Student: The target is the MsrB domain of mouse mitochondrial methionine-R-sulfoxide reductase B3: QQELRKRLTPLQYHVTQEKGTESAFEGEYTHHKDPGIYKCVVCGTPLFKSETKFDSGSGWPAFHDVISSEAIEFTDDFSYGMHRVETSCSQCGAHLGHIFDDGPRPTGKRYCINSASLSFTPA

The starting antibody Fv, numbered sequentially along each chain, is: VH: QVQLVQSGAEVKKPGASVKVSCKAFGYTFTSYFIHWVRQAPGQGLEWVGWISPNSGLTNYAQKFQGRVTMTRDTSISTAYMELSRLRSDDTAVYYCARSLQDVFRFEIWGQGTMVTVSS VL: DIQMTQSPSSVSASVGDRVTIACRASESIDNELNWYQQRPGKAPQLLIYAAKFLASGVPSRFSGSGSGTDFTLTINSLQPEDFATYYCQQGKDVRLTFGGGTKLEIK

The predicted pose of the binder on its target:
Amino acid sequence: QQELRKRLTPLQYHVTQEKGTESAFEGEYTHHKDPGIYKCVVCGTPLFKSETKFDSGSGWPAFHDVISSEAIEFTDDFSYGMHRVETSCSQCGAHLGHIFDDGPRPTGKRYCINSASLSFTPA
Amino acid sequence: QVQLVQSGAEVKKPGASVKVSCKAFGYTFTSYFIHWVRQAPGQGLEWVGWISPNSGLTNYAQKFQGRVTMTRDTSISTAYMELSRLRSDDTAVYYCARSLQDVFRFEIWGQGTMVTVSS
Amino acid sequence: DIQMTQSPSSVSASVGDRVTIACRASESIDNELNWYQQRPGKAPQLLIYAAKFLASGVPSRFSGSGSGTDFTLTINSLQPEDFATYYCQQGKDVRLTFGGGTKLEIK
């Protein structure tokens, strides 16, 4: 906890450790299109390939699939007055965002992810 | 073209119910929420609620809780709003509009349905 | 629910004028504030989203600003087609609310 506060920016800490949400359209990766791998900003676990990223119009980075089924943990979230499914890093528990079923083919899923939860390694 | 087409005008007496339809064209109906927004003559916009067409889940503004029911038929890409125990102050144009699941802005609106409640 | 207060309720202005409309939220909504324009007899049309981004086809004389609780819509150099009613709407909460509207009339 103390080490993470020193290593992470205040926004990264707030999002990953306190389940915060960054403001729409302000995130580093909202419009990012470079080929590569998006990783958990806390522990470096690979989470999403750039090939699964799409423009959802939501204001947050969106992916239609995860890099592997074991990378992300799903938790029911009723705190907002509706049922949502939280996504978190399976290795370290960092909050990432939420998953929705309004995404494009082939999966039909939209992983709606905070930029502040991600780092990027170019291909 | 992406559009929402609503059912025609209704005239009802107090105490009756009305059911307005909103048919979606040009997009995957189950991928977007449908919201209902009303506007009494000369008045502002008032949000009534939303429905998820995929799951059927709804959320209603508190003032309509217990009087409004939102449903959908995914086989014909149509959402419905039913308002019961009508009063004269329910006279309004009722619009449907779509959004992403938790990004609540409305780029696509139906044309509106006038509902008149008079004795 | 989050209450949205819009001011003024009406504005009388001339073509070429600069007009500013205010919208205040009862609690922080970050940047999740949308503006709509509604011409008489028509459905509302999205004008600005996320406080400051112009919707497709919206002229650059429109601009939005603000975050948190206080937001502003500005129209530079009014045109005849801009005489309409304007609404703000918060999209932060699962239960949406609109401001009361601002009617912009020709002087």
């Amino acid at each position: 906890q103390q080490e993470l506060r020193k290593r992470l920016t205040p926004l990264q800490y707030h999002v990953t450790q306190e389940k915060g949400t960054e403001s729409a359209f302000e995130g580093e990766y909202t419009h990012h299109k470079d080929p590569g791998i998006y990783k958990c900003v806390v522990c470096g676990t690979p989470l999403f390939k750039s090939e699964t990223k799409f423009d959802s119009g939501s204001g947050w980075p969106a992916f239609h699939d995860v890099i592997s089924s074991e990378a992300i943990e799903f938790t029911d979230d009723f705190s907002y007055g509706m049922h949502r499914v939280e996504t978190s890093c399976s290795q370290c528990g960092a909050h990432l965002g939420h998953i929705f079923d309004d995404g494009p083919r082939p999966t039909g899923k939209r992983y709606c992810i905070n930029s502040a939860s991600l780092s990027f390694t170019p291909a | 073209q992406v559009q929402l087409v609503q059912s025609g005008a209704e005239v009802k007496k107090p105490g009756a119910s009305v059911k307005v339809s909103c048919k979606a064209f040009g997009y995957t109906f189950t991928s977007y929420f449908i919201h209902w927004v009303r506007q009494a003559p000369g008045q502002g916009l008032e949000w009534v609620g939303w429905i998820s067409p995929n799951s059927g889940l709804t959320n209603y503004a508190q003032k309509f809780q217990g009087r409004v029911t939102m449903t959908r038929d995914t086989s014909i890409s149509t959402a419905y709003m039913e308002l019961s125990r009508l009063r004269s102050d329910d006279t309004a144009v009722y619009y449907c509009a779509r959004s992403l699941q938790d990004v609540f802005r409305f780029e696509i609106w139906g044309q509106g349905t006038m509902v008149t409640v008079s004795s | 629910d989050i209450q949205m207060t819009q001011s003024p309720s009406s504005v009388s202005a001339s073509v070429g004028d600069r007009v500013t409309i205010a919208c205040r939220a009862s609690e922080s909504i970050d940047n999740e504030l949308n503006w709509y324009q509604q011409r008489p007899g028509k459905a509302p049309q999205l004008l600005i989203y996320a406080a400051k981004f112009l919707a497709s086809g919206v002229p650059s004389r429109f601009s939005g600003s603000g975050s948190g609780t206080d937001f502003t819509l500005t129209i530079n150099s009014l045109q005849p087609e801009d005489f309409a009613t304007y609404y703000c709407q918060q999209g932060k909460d699962v239960r949406l609310t609109f401001g009361g509207g601002t009617k912009l009339e020709i002087k």

What is the site like?

Tutor: Target loops present hydrophobic Phe25, Trp60, Tyr80 and Met82, plus acidic Asp101 and Asp102, while its strands supply Phe100 and Arg110. Every structure and change in binding here is predicted, not measured.

Student: What comes of heavy-chain serine 52 to tyrosine with light-chain phenylalanine 53 to glutamine?

Tutor: Ser52 has no steady contact, and Phe53 rests against target Phe25. The variant comes out level with the start in the prediction and is set aside. Tyr52 hydrogen-bonds to target Asp101 and Gln53 still meets Phe25, but heavy-chain Leu100 leaves target Ser58, perhaps offsetting the gain.

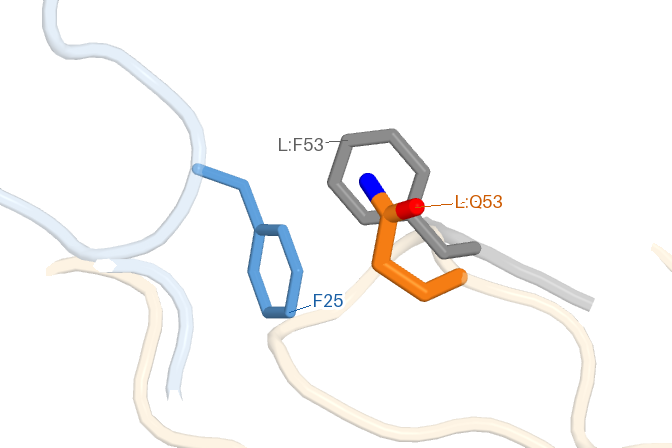
Light-chain phenylalanine 53 to glutamine beside target Phe25, with the old side chain gray, the new orange and the target blue. Only one of the repeated predictions is pictured each time, with dashes for its possible hydrogen bonds; some don't hold up in repeat predictions, and the text doesn't count them.

Student: And heavy-chain leucine 57 to isoleucine with light-chain glutamate 32 to methionine?

Tutor: Neither original residue touches the target consistently. This variant is expected to be a stronger binder and becomes the best design so far. Ile57 adds no contact, whereas Met32 lies against target Trp60. A flexible, nonpolar side chain probably suits that ring better than a carboxylate, though neither substitution is tested alone.

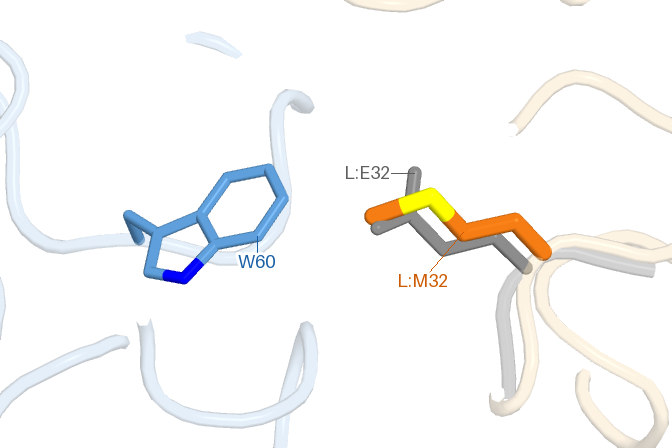
Light-chain glutamate 32 to methionine beside target Trp60.

Student: Building on that, what about light-chain lysine 92 to leucine and aspartate 93 to asparagine?

Tutor: The Lys92 backbone hydrogen-bonds to target Tyr80, which Asp93 grazes. The pair is computed to be probably unfavorable. Both replacements merely brush Tyr80, and heavy-chain Trp50 loses target Met82, which may outweigh gains elsewhere.

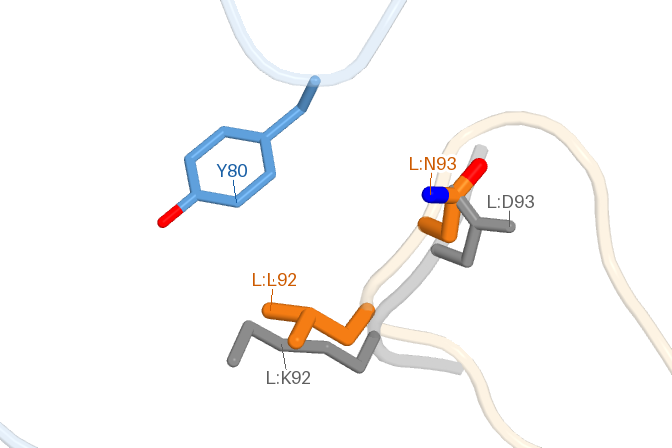
Light-chain lysine 92 to leucine and aspartate 93 to asparagine near target Tyr80.

Student: How about heavy-chain leucine 100 to lysine with light-chain phenylalanine 53 to glutamine?

Tutor: Leu100 sits against target Ser58, and Phe53 against target Phe25. This comes out ahead in the prediction, and both substitutions are kept. Lys100 forms a salt bridge with target Asp102, although it nears the like-charged target Arg110 and two hydrogen bonds to target Asp101 disappear. Since Gln53 simply retains its contact, charge pairing is the likelier explanation.

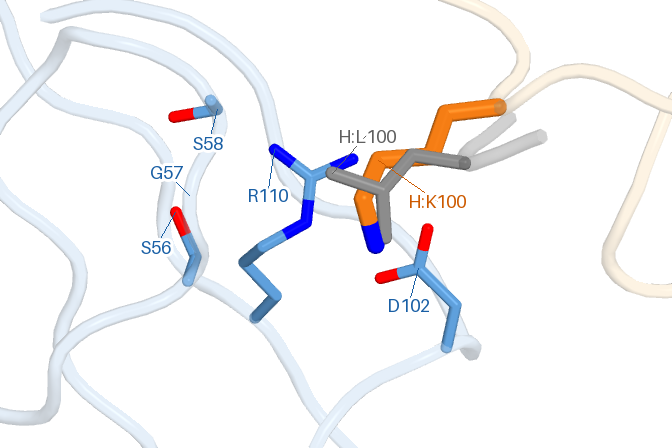
Heavy-chain leucine 100 to lysine among target Ser58, Asp102 and Arg110.

Student: What about heavy-chain phenylalanine 33 to leucine, serine 52 to tyrosine and serine 55 to asparagine, with light-chain alanine 55 to glutamine?

Tutor: Only Phe33 has a steady partner, target Met82. The set is computed to be favorable and becomes the best design so far. Tyr52 and Asn55 graze target Asp101 and His83 respectively, while Leu33 and Gln55 make no lasting contact. Heavy-chain Gln101 gains a hydrogen bond to the target His83 backbone, which may help, but heavy-chain Lys100 loses its salt bridge. No single substitution can take the credit.

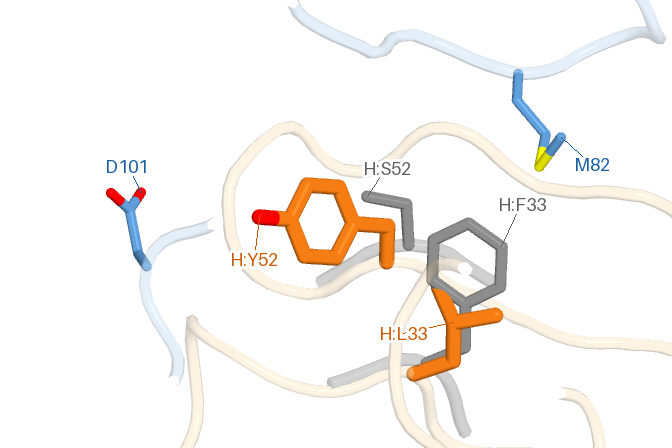
Heavy-chain phenylalanine 33 to leucine and serine 52 to tyrosine, with target Met82 and Asp101.

Student: And heavy-chain tyrosine 52 to aspartate, asparagine 55 to aspartate and lysine 100 to glutamine, with light-chain valine 94 to leucine?

Tutor: The first three lie near target Asp101, His83 and Arg110 respectively, and Val94 nestles against target Tyr80 and Met82. The variant is expected to be a much weaker binder. Leu94 keeps both partners and Gln100 hydrogen-bonds to target Asp102, but heavy-chain Gln101 loses its bond to His83. Adding two acids while removing a lysine plausibly suits the target's acidic loop poorly.

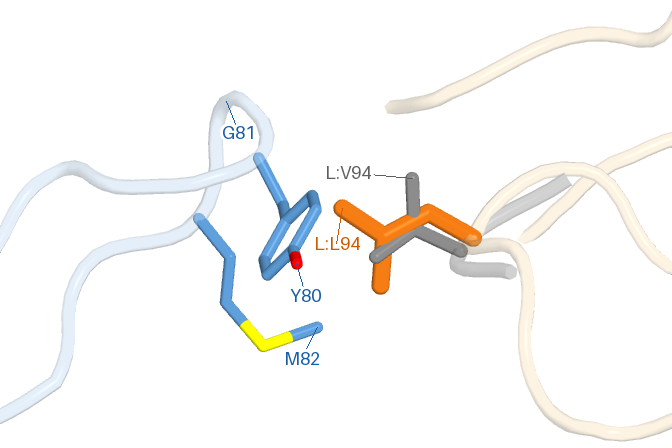
Light-chain valine 94 to leucine beside target Tyr80, Gly81 and Met82.

Student: What of heavy-chain arginine 105 to tryptophan with light-chain valine 94 to proline?

Tutor: Arg105 hydrogen-bonds to the target Gly57 backbone, and Val94 contacts target Tyr80 and Met82. The pair is computed to be neutral and is not kept. Trp105 settles on target Ser58, heavy-chain Val103 shifts from there to target Trp60, and Pro94 only skims its partners. Gains and losses seem to cancel.

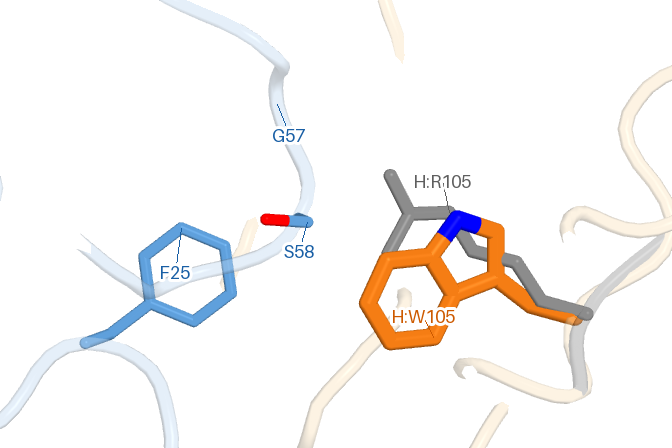
Heavy-chain arginine 105 to tryptophan near target Phe25, Gly57 and Ser58.

Student: And heavy-chain glutamate 107 to glutamine with light-chain isoleucine 29 to valine?

Tutor: Neither has a steady target partner. Predicted binding is essentially unchanged, so the best design so far stands. The replacements also stay clear of the target, which may explain why.

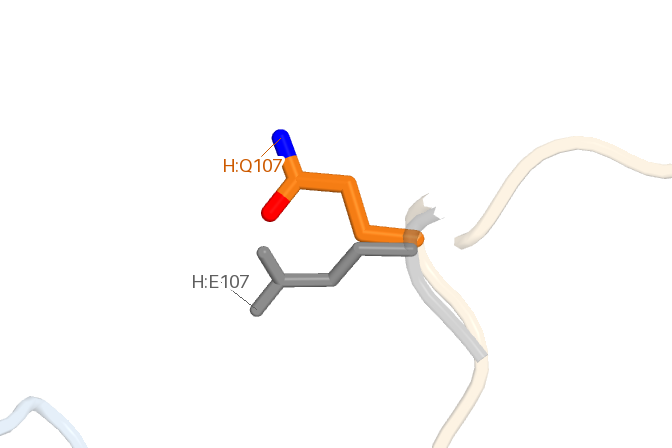
Heavy-chain glutamate 107 to glutamine, with no target residue close enough to draw.

Student: Suppose heavy-chain arginine 105 to tryptophan accompanies light-chain isoleucine 29 to valine?

Tutor: Arg105 bonds to the target Gly57 backbone, while Ile29 has no regular contact. This also comes out level in the prediction and is left aside. Again Trp105 takes target Ser58 and heavy-chain Val103 moves to target Trp60, suggesting that packing can replace the hydrogen bond without bettering it.

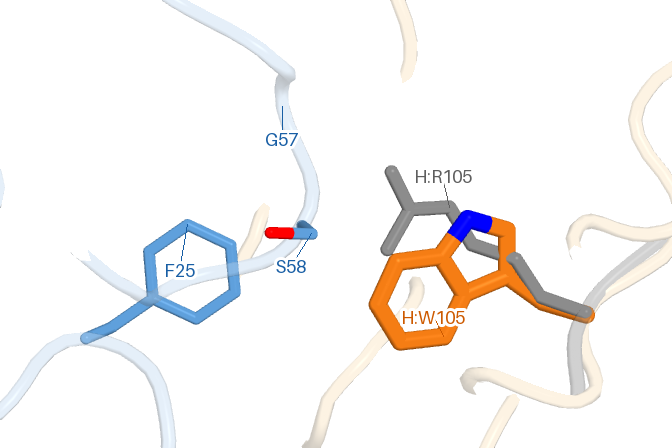
Heavy-chain arginine 105 to tryptophan, with target Phe25, Gly57 and Ser58.

Student: What about heavy-chain tryptophan 50 to leucine, asparagine 55 to glutamine and aspartate 102 to isoleucine, with light-chain asparagine 31 to valine?

Tutor: Trp50 contacts target Met82, and Asn55 grazes target His83. Asp102 lies against target Phe100 and pairs with target Arg110, while Asn31 hydrogen-bonds to the target Ala24 backbone. The variant falls far behind in the prediction. No reliable pose emerges, so I can only suspect the nonpolar replacements at 102 and 31, whose side chains cannot make those polar links.

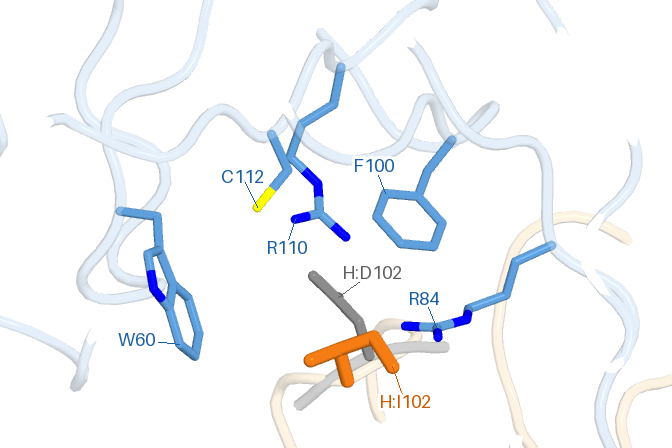
Heavy-chain aspartate 102 to isoleucine among target Trp60, Phe100 and Arg110.

Student: And heavy-chain asparagine 55 to threonine with aspartate 102 to valine?

Tutor: Asn55 brushes target His83, and Asp102 engages target Phe100 and Arg110. The result is computed to be strongly unfavorable. Thr55 sits more closely on His83 and Val102 meets target Met82 and Arg84, but the salt bridge is gone. Extra packing apparently cannot make up for it.

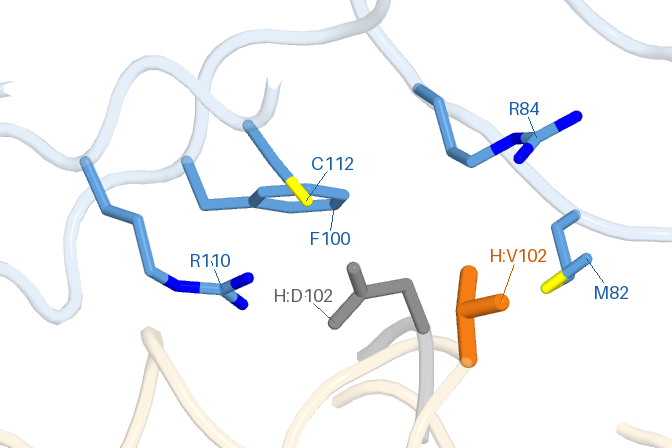
Heavy-chain aspartate 102 to valine among target Met82, Arg84, Phe100 and Arg110.

Student: How does heavy-chain tyrosine 32 to lysine fare with light-chain asparagine 31 to threonine?

Tutor: Tyr32 leans on target Asp102, and Asn31 bonds to the target Ala24 backbone. A much weaker binder is expected. Lys32 keeps its contact, but the shorter Thr31 hardly reaches Ala24, and heavy-chain Ser31 loses its hydrogen bond to the target Asp101 backbone. Either lost bond could matter.

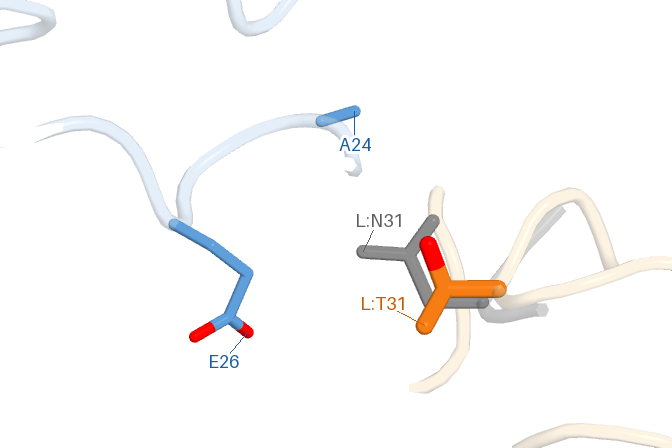
Light-chain asparagine 31 to threonine beside target Ala24 and Glu26.

Student: What of heavy-chain tryptophan 50 to tyrosine and asparagine 59 to serine?

Tutor: Trp50 rests on target Met82, and Asn59 skims target Gly81. This comes out behind in the prediction. Ser59 has no steady contact, Tyr50 only grazes Gly81 and Met82, and light-chain Val94 loses Met82. The smaller ring may cover the methionine less well.

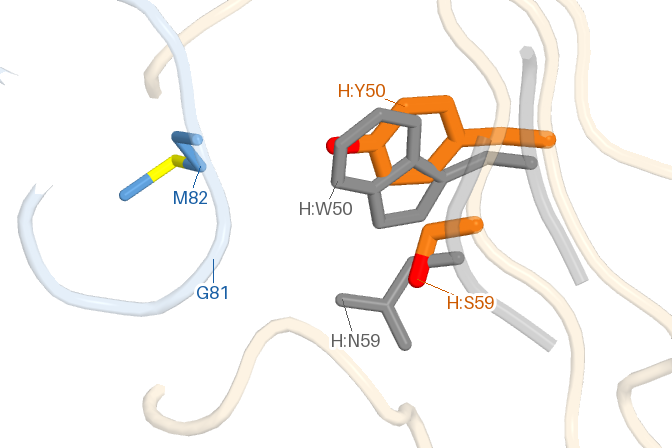
Heavy-chain tryptophan 50 to tyrosine and asparagine 59 to serine near target Gly81 and Met82.

Student: And heavy-chain serine 31 to tyrosine with light-chain asparagine 31 to phenylalanine?

Tutor: Ser31 fits against target Asp101 and Asp102, bonding to the former's backbone, as Asn31 does with target Ala24. The pair is computed to be highly unfavorable. The pose is too uncertain to read, but bulky rings may not fit where small polar groups approach the backbone.

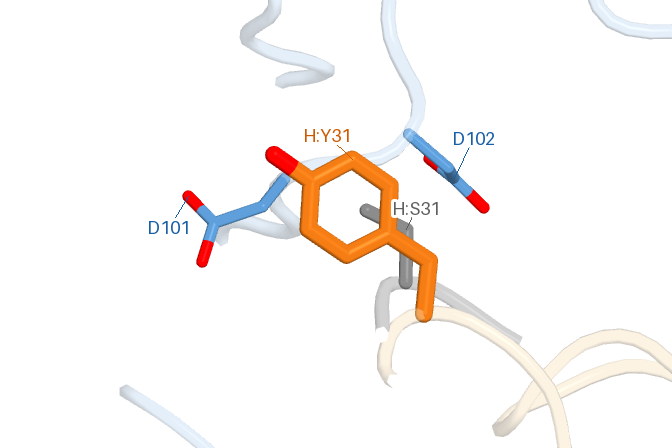
Heavy-chain serine 31 to tyrosine beside target Asp101 and Asp102.

Student: What about heavy-chain lysine 100 to proline, arginine 105 to tryptophan and glutamate 107 to glutamine, with light-chain valine 94 to proline?

Tutor: Lys100 lies near target Arg110, Arg105 bonds to target Gly57, Glu107 has no partner, and Val94 meets target Tyr80 and Met82. The variant is expected to be a weaker binder. Trp105 contacts target Ser58 and Pro94 keeps both partners, while Pro100 just brushes target Asp102 and Arg110. The other three substitutions appear in neutral variants, so suspicion falls on Pro100, which removes a charge and constrains the loop.

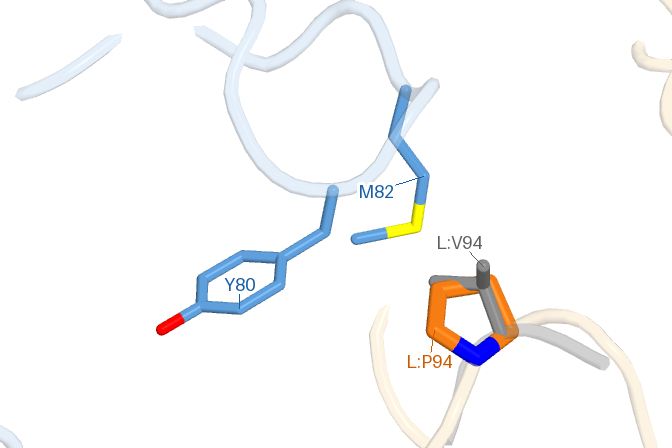
Light-chain valine 94 to proline beside target Tyr80 and Met82.

Student: And heavy-chain lysine 100 to asparagine with phenylalanine 104 to methionine?

Tutor: Lys100 neighbors target Arg110, and Phe104 lightly touches target Met82. The prediction puts this variant behind. Asn100 hydrogen-bonds to target Asp102, Met104 grazes target Tyr80 and Met82, and light-chain Val94 loses Met82. A neutral hydrogen bond may be worth less than a positive charge near the acidic loop.

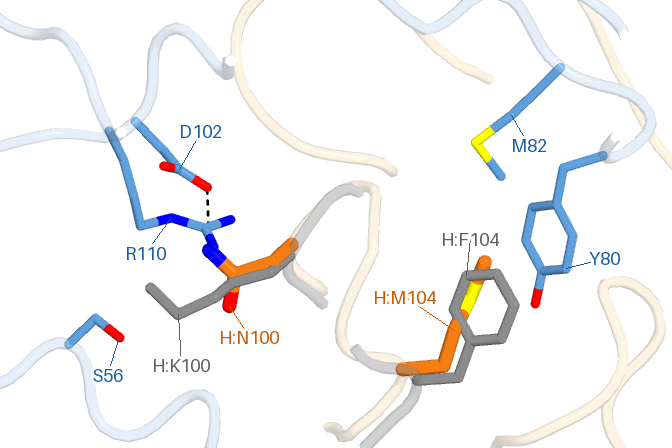
Heavy-chain lysine 100 to asparagine and phenylalanine 104 to methionine, with target Tyr80, Met82, Asp102 and Arg110.

Student: How about heavy-chain isoleucine 57 to threonine, glutamine 101 to aspartate, aspartate 102 to arginine and valine 103 to alanine?

Tutor: Ile57 skims target Gly81 and His83. Gln101 engages target His83 and Phe100, Asp102 meets target Phe100 and Arg110, and Val103 touches target Ser58. The variant comes out far behind in the prediction, with no trustworthy pose. Arg102 might repel target Arg110, although any of the four could contribute.

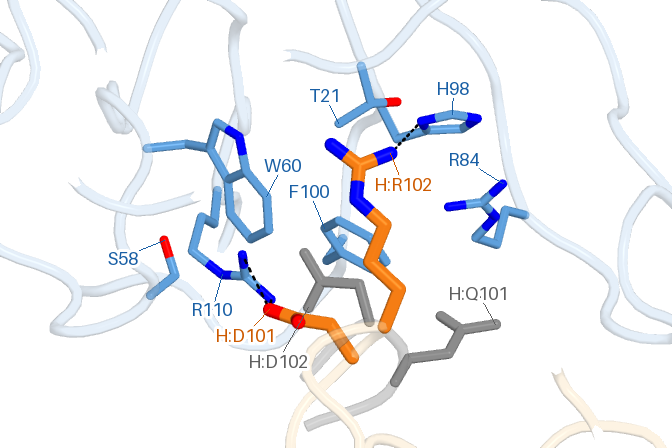
Heavy-chain aspartate 102 to arginine and glutamine 101 to aspartate among target Arg84, Phe100 and Arg110.

Student: And heavy-chain lysine 100 to leucine with light-chain valine 94 to tyrosine?

Tutor: Lys100 is close to target Arg110, and Val94 contacts target Tyr80 and Met82. This is expected to be a far weaker binder. Leu100 returns to target Ser58 and Tyr94 adds target Gly81, but heavy-chain Ser31 and Tyr32 lose target Asp101 and Asp102 respectively. The missing charge or the added bulk may loosen the hold on that loop.

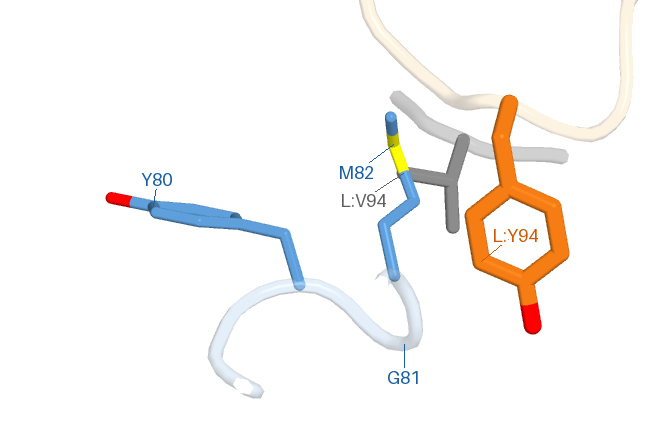
Light-chain valine 94 to tyrosine beside target Tyr80, Gly81 and Met82.

Student: Which design is best overall?

Tutor: The one carrying heavy-chain Leu33, Tyr52, Asn55, Ile57 and Lys100 with light-chain Met32, Gln53 and Gln55. It has a confidently modelled interface and is expected to be a far stronger binder than the start: VH: QVQLVQSGAEVKKPGASVKVSCKAFGYTFTSYLIHWVRQAPGQGLEWVGWIYPNNGITNYAQKFQGRVTMTRDTSISTAYMELSRLRSDDTAVYYCARSKQDVFRFEIWGQGTMVTVSS VL: DIQMTQSPSSVSASVGDRVTIACRASESIDNMLNWYQQRPGKAPQLLIYAAKQLQSGVPSRFSGSGSGTDFTLTINSLQPEDFATYYCQQGKDVRLTFGGGTKLEIK

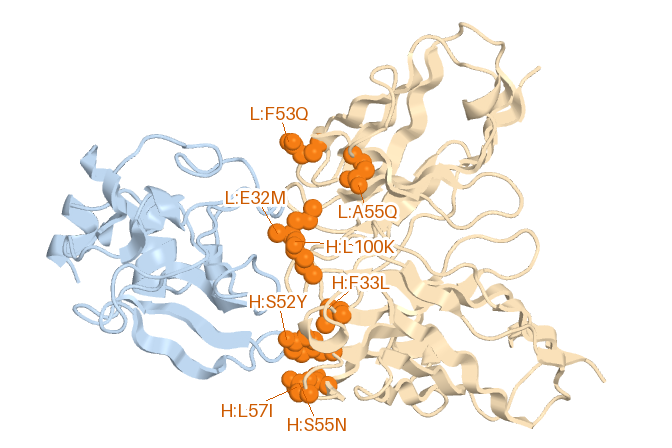
The whole final complex, target pale blue and binder pale orange, with side chains that differ from the start as orange spheres.

Student: So what does this target want from a binder?

Tutor: Since substitutions come in groups, each preference is an inference. The predictions favor matched charges: heavy-chain Asp102 against target Arg110, and heavy-chain Lys100 near the acidic loop, even though its salt bridge comes and goes. They favor polar side chains that reach the target backbone, with heavy-chain Ser31 at target Asp101, heavy-chain Gln101 at target His83 and light-chain Asn31 at target Ala24.

They also favor hydrophobic cover: light-chain Met32 on target Trp60, heavy-chain Trp50 and light-chain Val94 around target Met82, and light-chain Tyr49 and Ala50, never varied, on target Phe25. Heavy-chain position 105 accepts arginine or tryptophan. They disfavor replacing heavy-chain Asp102 or Lys100, adding acids near the target's acidic loop, shrinking heavy-chain Trp50, and putting bulky rings at position 31 of the two chains.